Substitutions in an antibody Fv against a bacterial response regulator

The target was a response regulator transcription factor from Pseudomonadota, possibly a single domain of it: LTEREHDVLLRVAKGYTLPEIAVQLGLSRQTISDYVKNIYRKLNVSSRAEAALEAQRLGLFRSAASSAAMAR

The starting Fv, with VH and VL each numbered sequentially from its first residue, was: VH: QVQLVQSGAEVKKPGSSVKVSCKASGYTSSDKDIHWVRQAPGQGLEWMGWIDLDEGVTQYNEKFKGRVTITADKSTSTAYMELSSLRSEDTAVYYCARFSSDKSYWGQGTTVTVSS VL: DIQMTQSPSSLSASVGDRVTITCKASQNVSKYLAWYQQKPGKAPKSLISSASSLDSGVPSRFSGSGSGTDFTLTISSLQPEDFATYFCQQKKRYPSTFGQGTKVEIK

This is the structural model for those sequences.
Amino acid sequence: LTEREHDVLLRVAKGYTLPEIAVQLGLSRQTISDYVKNIYRKLNVSSRAEAALEAQRLGLFRSAASSAAMAR
Amino acid sequence: QVQLVQSGAEVKKPGSSVKVSCKASGYTSSDKDIHWVRQAPGQGLEWMGWIDLDEGVTQYNEKFKGRVTITADKSTSTAYMELSSLRSEDTAVYYCARFSSDKSYWGQGTTVTVSS
Amino acid sequence: DIQMTQSPSSLSASVGDRVTITCKASQNVSKYLAWYQQKPGKAPKSLISSASSLDSGVPSRFSGSGSGTDFTLTISSLQPEDFATYFCQQKKRYPSTFGQGTKVEIK
């Protein structure tokens, strides 16, 4: 994923709606829609729930707290 | 097909407020954004802000922040733009519009004249 | 804010001429650019979406091209009903911004 796609995916996974993400990132609703479509294609998913689960399974949300065990 | 029908022309005094309505019909199941754009006489188009009709999320052009409020009534598919503290330079045609990755749709425009 | 600059500001042309209008963005807007036609006293009319997609009901003599910062609207054979002002709009970022317009006058 590109850096911008990662920013969008993190917000999708946190449960923000596309209008909210547009405001947060300063992009138009259409631009965010296209990012989400590309992310779904790259992750081979078709819903927000699937995208969030796939991102978690791939460890895309790992933080400085990666030393803490996370269930899968 | 998408149609946007706006409220009628208004004549206002400086310092007052105006509220323009925009009723949307013929929506597809996606993209229920309404944008507001104005055009002063002999001038270009200026984006004022937008609202999502389903969730009510808004964003404003900072040029107008503090004077513009955009609201919606989801049950009637109607958006409203209110501009306060009117000045003569706010004299313009105010449009609502739907912008999508596809064809854009525009209301017929609402002329607002600010004069003493 | 992304500034949109159109060229020329106005032009005169004869029926049948090829007309080219350009729009330059101050930042990359990818393909998030639309073209509109506006006649006096009327709302803008959608012509081109996503830089190059001809909107439904628009005559095929209209075409758009470009990506990034440089965009072109072309009218391949000008007709009398094409006398109007033309605007570009970037739809990548808010505030969405418009070019200042190009007035097309028929000789």

Every structure and binding outcome described here was predicted by computation, and none was measured.

The first mutant combined K to F at VL position 92 with R to Y at VL position 93, both in CDR-L3, and was predicted to bind more tightly than the starting design. F92 kept backbone hydrogen bonds to target S28 and T31 and added packing against L27 and T31. Y93 still lay against target L27, losing the arginine's hydrogen bond to the G26 backbone but also removing a positive charge near target R4. Either better packing or less repulsion could have helped. This mutant became the reference, the design on which further substitutions were made and judged.

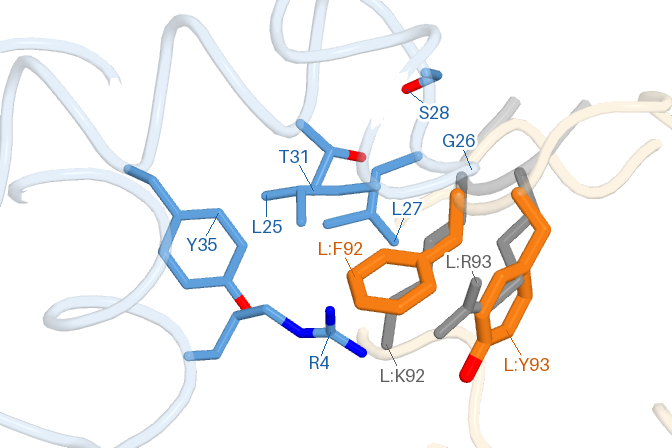
K to F at VL 92 and R to Y at VL 93 near target R4, L27, S28 and T31, with old side chains gray, new ones orange and target residues blue. These views use one predicted model apiece and draw its polar contacts as dashes; the description keeps to bonds found in a majority of the models.

D to L at VH position 33, in CDR-H1, was predicted to be severely damaging. The aspartate had formed a salt bridge with target R29, and with leucine the Fv could not be placed reliably on the target. Leucine is similar in size but uncharged, which suggested that the arginine needed its acidic partner.

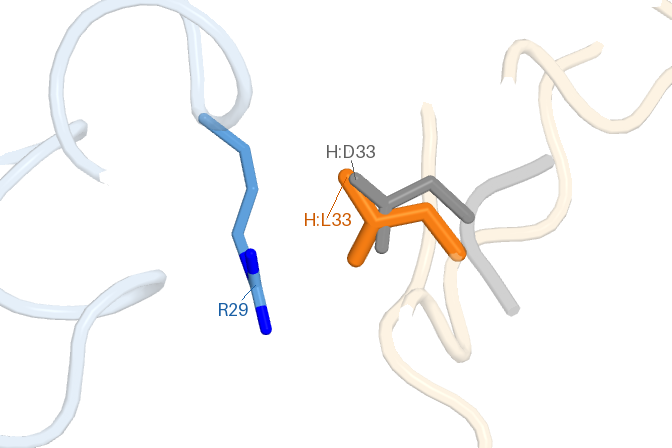
D to L at VH 33, beside target R29.

Pairing W to K at VH position 50, in CDR-H2, with Y to I at VL position 93 greatly reduced predicted binding. In the reference, W50 had rested against target P19 and R29, and Y93 against L27, but the mutant gave no dependable complex. Trading a broad ring for a positive charge near R29 was a plausible cause, although the isoleucine may have contributed.

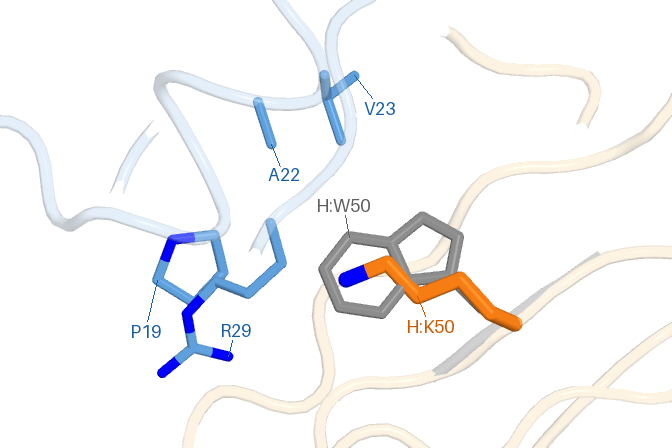
W to K at VH 50, overlaid on the reference pose, with target P19, A22, V23 and R29.

With Q to F at VH position 59, in CDR-H2, predicted affinity was higher. Both residues packed against V23 in a target helix, so the partner stayed the same. A phenyl ring probably suited the nonpolar valine better than a polar amide had. F59 was carried forward in the new reference.

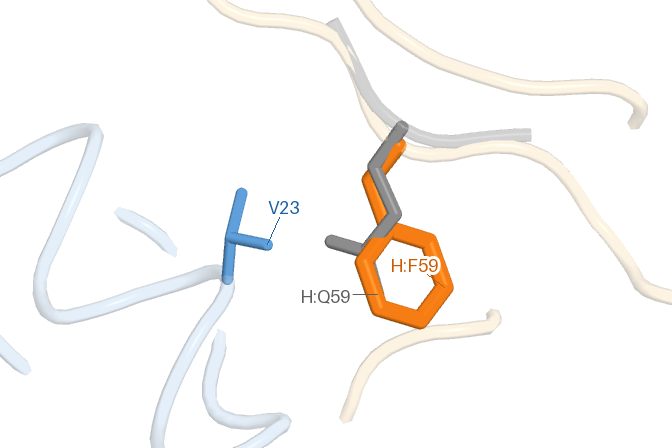
Q to F at VH 59, next to target V23.

A mutant carrying Y to H at VL position 32, in CDR-L1, and Y to Q at VL position 94, in CDR-L3, came out behind in the prediction. H32 preserved a hydrogen bond to target D34 but lost the tyrosine's packing against T31 and D34. Q94 stayed against the target loop from G26 to S28, exchanging a hydrogen bond to the R29 backbone for bonds to the backbones of A22 and L27. The new polar contacts apparently did not make up for the tyrosines, though the loss could not be assigned to either position.

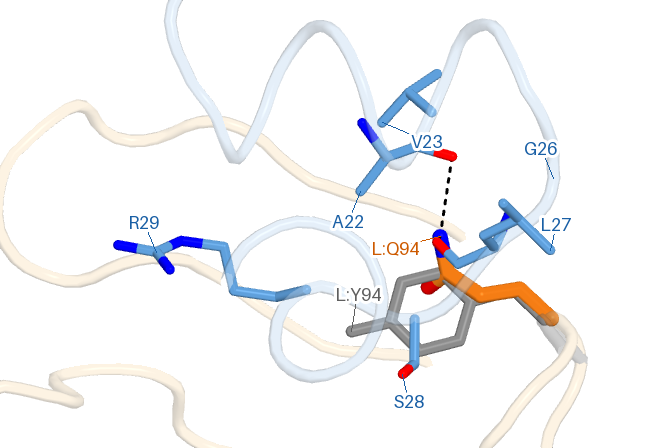
Y to Q at VL 94, with target A22 and G26 through R29.

D to S at VH position 31, in CDR-H1, left predicted binding essentially unchanged. The aspartate had made no consistent contact with the target, and the serine only grazed target R29, as might be expected at the rim of an interface. The reference kept D31.

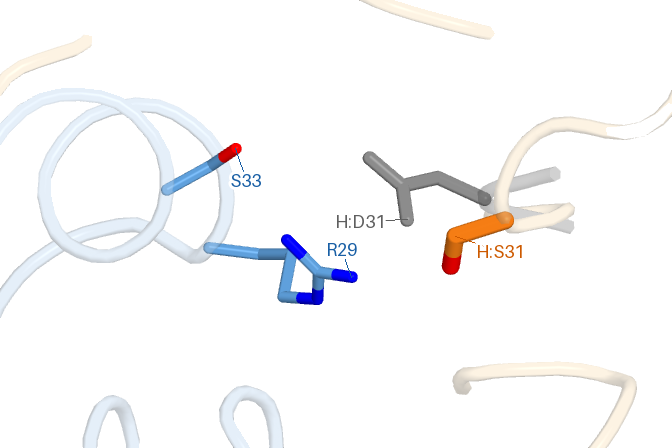
D to S at VH 31, with target R29 and S33.

S to K at VH position 101, in CDR-H3, together with Y to K at VL position 32 was predicted to be advantageous. K32 still packed against target T31 and formed a salt bridge with D34, where the tyrosine had offered packing and a hydrogen bond. K101 lost the serine's backbone hydrogen bond to target Q30 and sat near the like charge of target K37. The salt bridge was therefore the likelier source of the gain, but neither substitution was tested alone. Both lysines entered the reference.

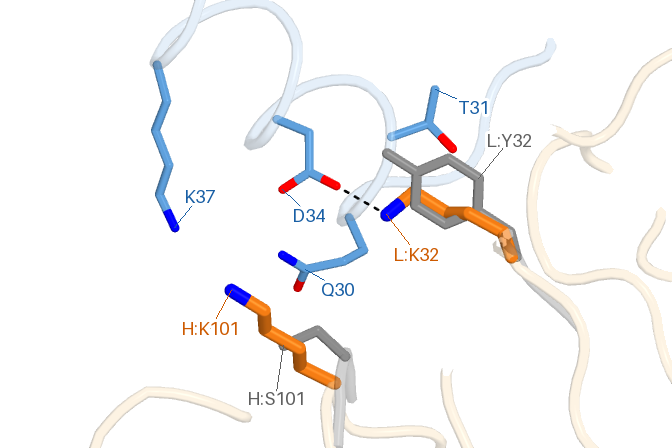
Y to K at VL 32 and S to K at VH 101, with target Q30, T31, D34 and K37.

Predicted affinity was much lower after E to N at VH position 55 and F to L at VH position 59, both in CDR-H2. E55 had hydrogen-bonded to target T17 and packed against T17 and P19, whereas the shorter asparagine scarcely reached either. L59 still touched target V23. Lost reach at position 55 may have outweighed any relief of repulsion from nearby target E20, and the smaller side chain at 59 may have added to the cost.

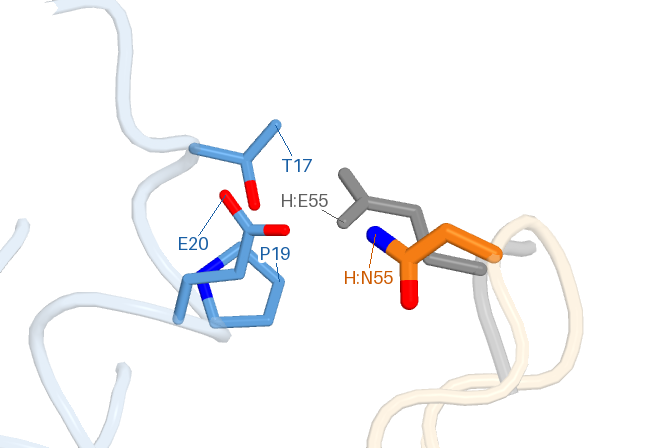
E to N at VH 55, near target T17, P19 and E20.

Y to A at VL position 93 with Y to F at VL position 94 was predicted to be tolerated, with no clear gain. Even alanine maintained contact with target L27. F94 lost the hydrogen bond to the target R29 backbone but retained the main-chain bond to G26 and the packing against L27 and S28, while VL F92 gained a backbone hydrogen bond to S28. The hydroxyl of Y94 thus seemed dispensable in this setting. The reference stayed as it was.

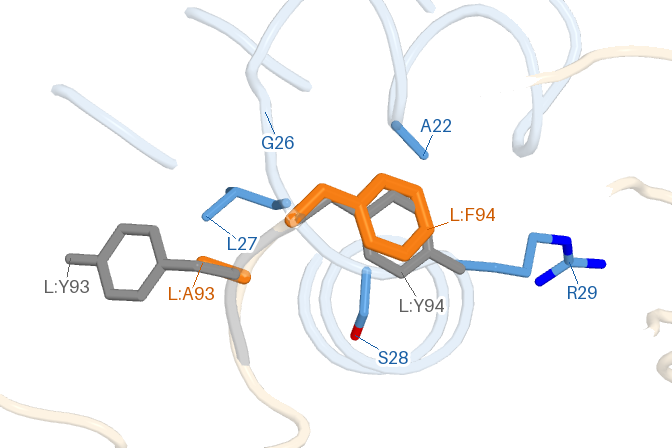
Y to A at VL 93 and Y to F at VL 94, along target G26 through R29.

The mutant with F to P at VL position 92 and Y to R at VL position 94 was predicted to bind far more weakly, and no trustworthy arrangement of the complex emerged. F92 had packed against target L27, T31 and Y35, and both replaced residues had made main-chain hydrogen bonds to the target loop. Proline restricts the backbone and lacks an amide hydrogen, so it may have disrupted this pairing. Arginine may also have brought unwelcome charge toward target R29.

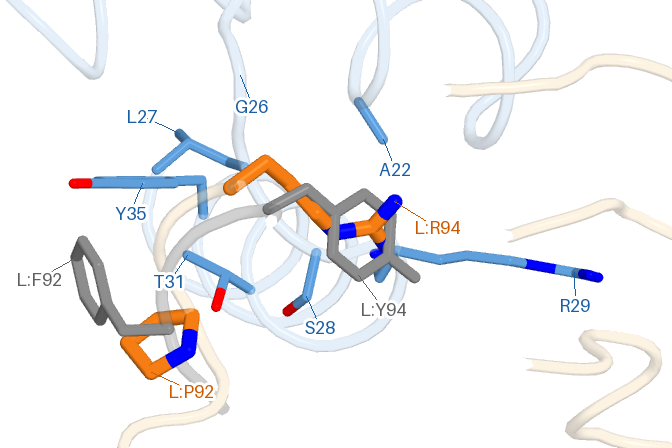
F to P at VL 92 and Y to R at VL 94, with target G26 through R29, T31 and Y35.

On its own, E to D at VH position 55 sharply reduced predicted binding. The glutamate had engaged target T17 and P19, while the aspartate mutant had no well-defined binding mode. Because aspartate keeps the charge but is one methylene shorter, the result pointed to reach and geometry as important at this position.

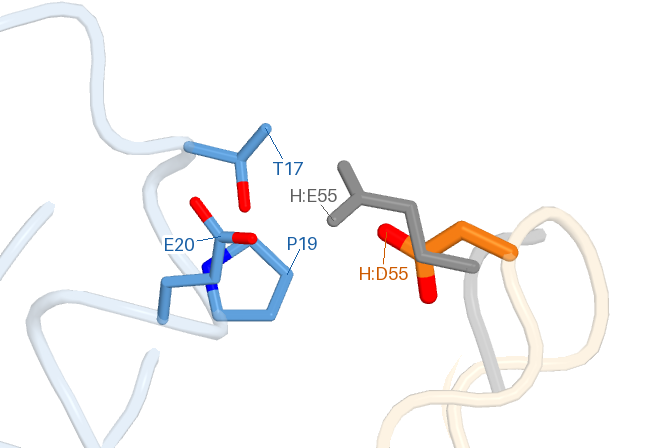
E to D at VH 55, with target T17, P19 and E20.

Y to M at VL position 93 lowered predicted affinity. Methionine lay against target L27 as the tyrosine had, and VL F92 gained a backbone hydrogen bond to target S28. These contacts did not explain the loss, particularly since alanine had been tolerated here alongside F94.

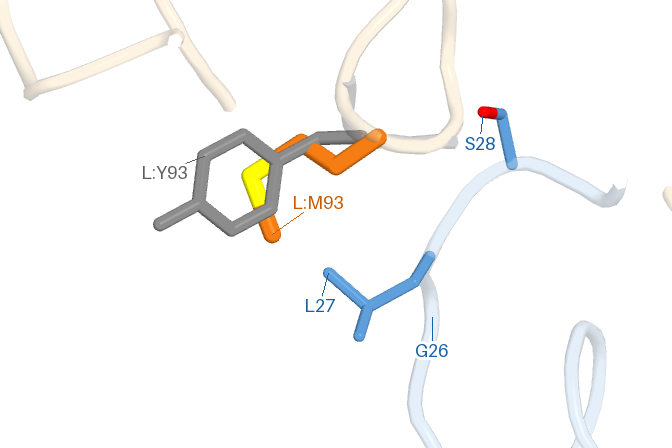
Y to M at VL 93, beside target G26, L27 and S28.

Combining E to Y at VH position 55 with K to A at VH position 101 was predicted to be damaging. Y55 preserved the packing against target T17 and P19 but not the hydrogen bond to T17. A101 removed the charge near target K37 and made no lasting contact, and VL K32 lost its packing against target T31. The missing hydrogen bond was consistent with the other results at position 55, although the two effects could not be separated.

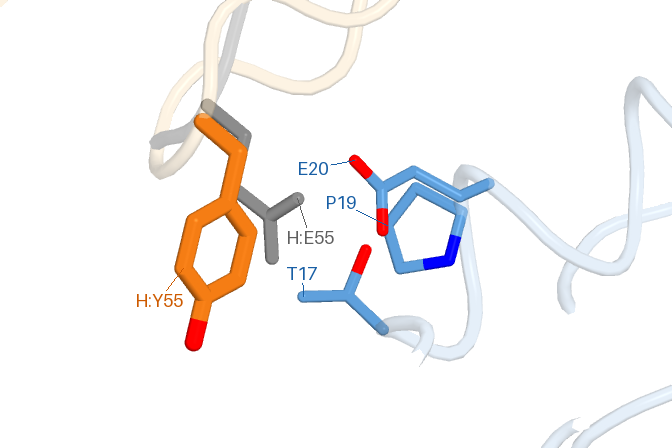
E to Y at VH 55, alongside target T17, P19 and E20.

A mutant bearing D to L at VH position 52, in CDR-H2, and Y to D at VL position 93 came out far behind in the prediction, with its position on the target left uncertain. D52 had touched target P19 and, like VH D33, formed a salt bridge with R29. Leucine could not supply that bridge, and aspartate at 93 would have set a charge against the nonpolar target L27. Either could have accounted for the result.

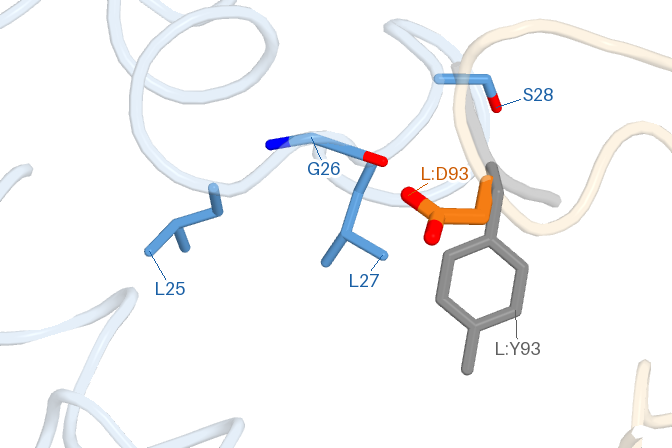
Y to D at VL 93, superimposed on the reference pose, with target L25 through S28.

Predicted binding fell steeply with D to R at VH position 33 and V to P at VH position 57, in CDR-H2. No convincing complex was obtained, so only the old contacts offered clues. The charge reversal would have turned a salt bridge with target R29 into a repulsion, while proline might have bent the loop and disturbed the contact that V57 had made with target P19.

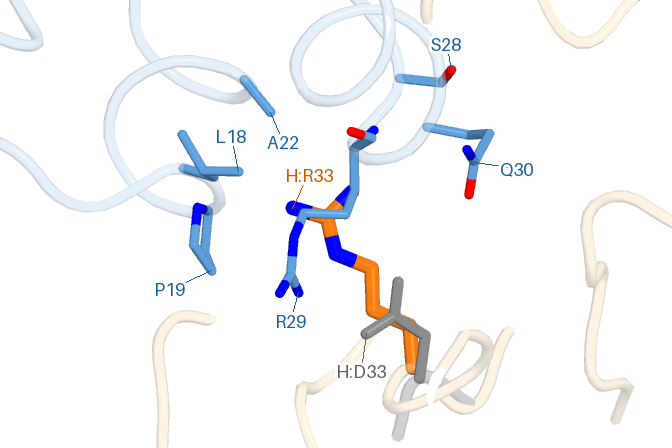
D to R at VH 33, placed on the reference pose, with target P19, A22, R29 and Q30.

Y to L at VL position 94 came out about level with the reference in the prediction. Leucine gave up the hydrogen bond to the target R29 backbone, but kept the main-chain bond to G26 and packed against A22 and G26 as well as L27 and S28. A sizeable nonpolar side chain appeared to suffice, even without a ring. The substitution was not carried forward.

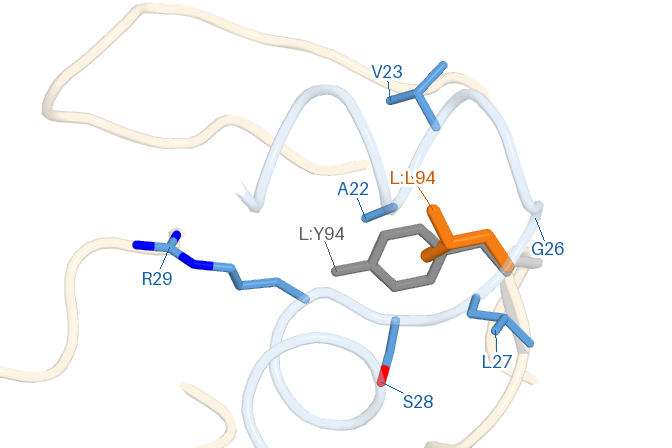
Y to L at VL 94, near target A22 and G26 through R29.

W to Y at VH position 50 together with V to R at VH position 57 was predicted to be highly damaging. W50 had covered target P19 and V23, with V57 also against P19, and the mutant could not be positioned with any certainty. A smaller ring and a long charged side chain probably matched this nonpolar patch poorly, though their separate shares were unknown.

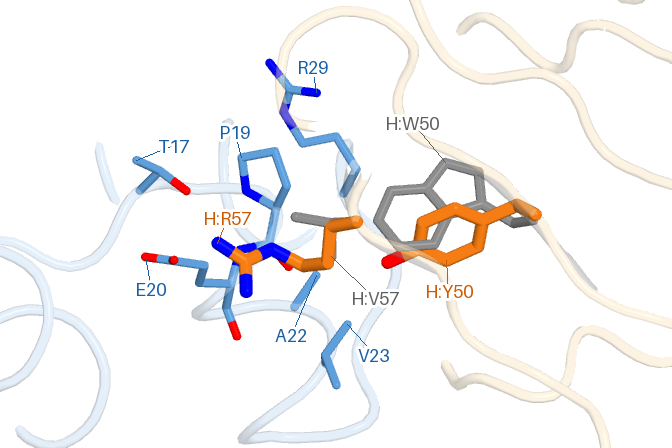
W to Y at VH 50 and V to R at VH 57, overlaid on the reference pose, with target P19, E20, V23 and R29.

With Y to N at VL position 94, the Fv was predicted to bind more weakly. Asparagine kept the main-chain bond to target G26 and hydrogen-bonded to the backbone of L27 instead of R29, but the packing against L27 and S28 disappeared. Phenylalanine and leucine had both preserved that packing and been tolerated, so the loss of nonpolar contact was the likely explanation.

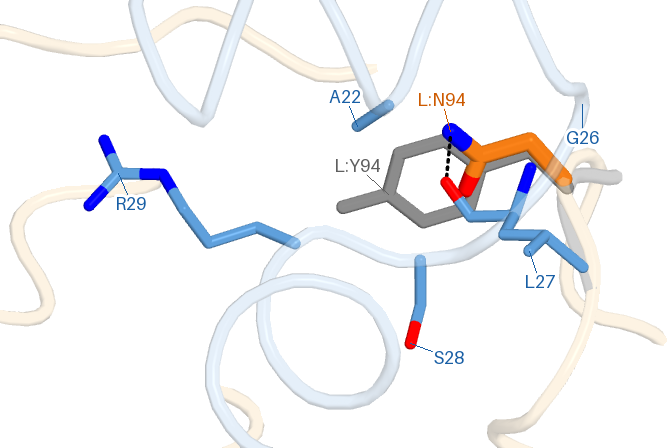
Y to N at VL 94, with target A22 and G26 through R29.

The best design overall carried Q to F at position 59 and S to K at position 101 in VH, and Y to K at position 32, K to F at position 92 and R to Y at position 93 in VL. It was predicted to bind far more tightly than the starting Fv, through a confidently modelled interface. Its sequence was: VH: QVQLVQSGAEVKKPGSSVKVSCKASGYTSSDKDIHWVRQAPGQGLEWMGWIDLDEGVTFYNEKFKGRVTITADKSTSTAYMELSSLRSEDTAVYYCARFSKDKSYWGQGTTVTVSS VL: DIQMTQSPSSLSASVGDRVTITCKASQNVSKKLAWYQQKPGKAPKSLISSASSLDSGVPSRFSGSGSGTDFTLTISSLQPEDFATYFCQQKFYYPSTFGQGTKVEIK

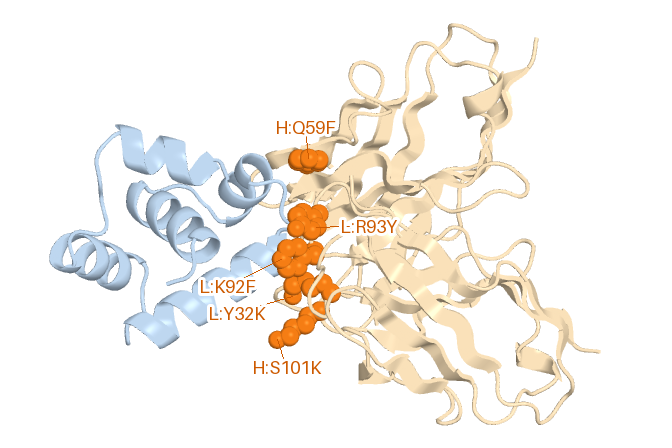
The whole final complex, with the target pale blue, the Fv pale orange and the side chains that differ from the start as orange spheres.

Taken together, the predictions favored acidic residues at VH 33 and 52 to pair with target R29, and a nonpolar surface of VH W50, V57 and F59 over target P19 and V23. At VH 55 they favored glutamate, which could reach and hydrogen-bond to target T17. Lysine at VL 32 complemented target D34, although its benefit was seen only together with VH K101. Along the target loop from G26 to S28, the preferred CDR-L3 combined main-chain hydrogen bonds with packing, using the F92 and Y93 pair and tyrosine, phenylalanine or leucine at VL 94.

The predictions argued against removing the acid at VH 33, shortening VH 55, or placing methionine at VL 93 or a small polar residue at VL 94. On the less direct evidence of double mutants, they also disfavored losing the acid at VH 52, introducing proline at VH 57 or VL 92, and setting charged side chains against the nonpolar surfaces of target P19, V23 and L27.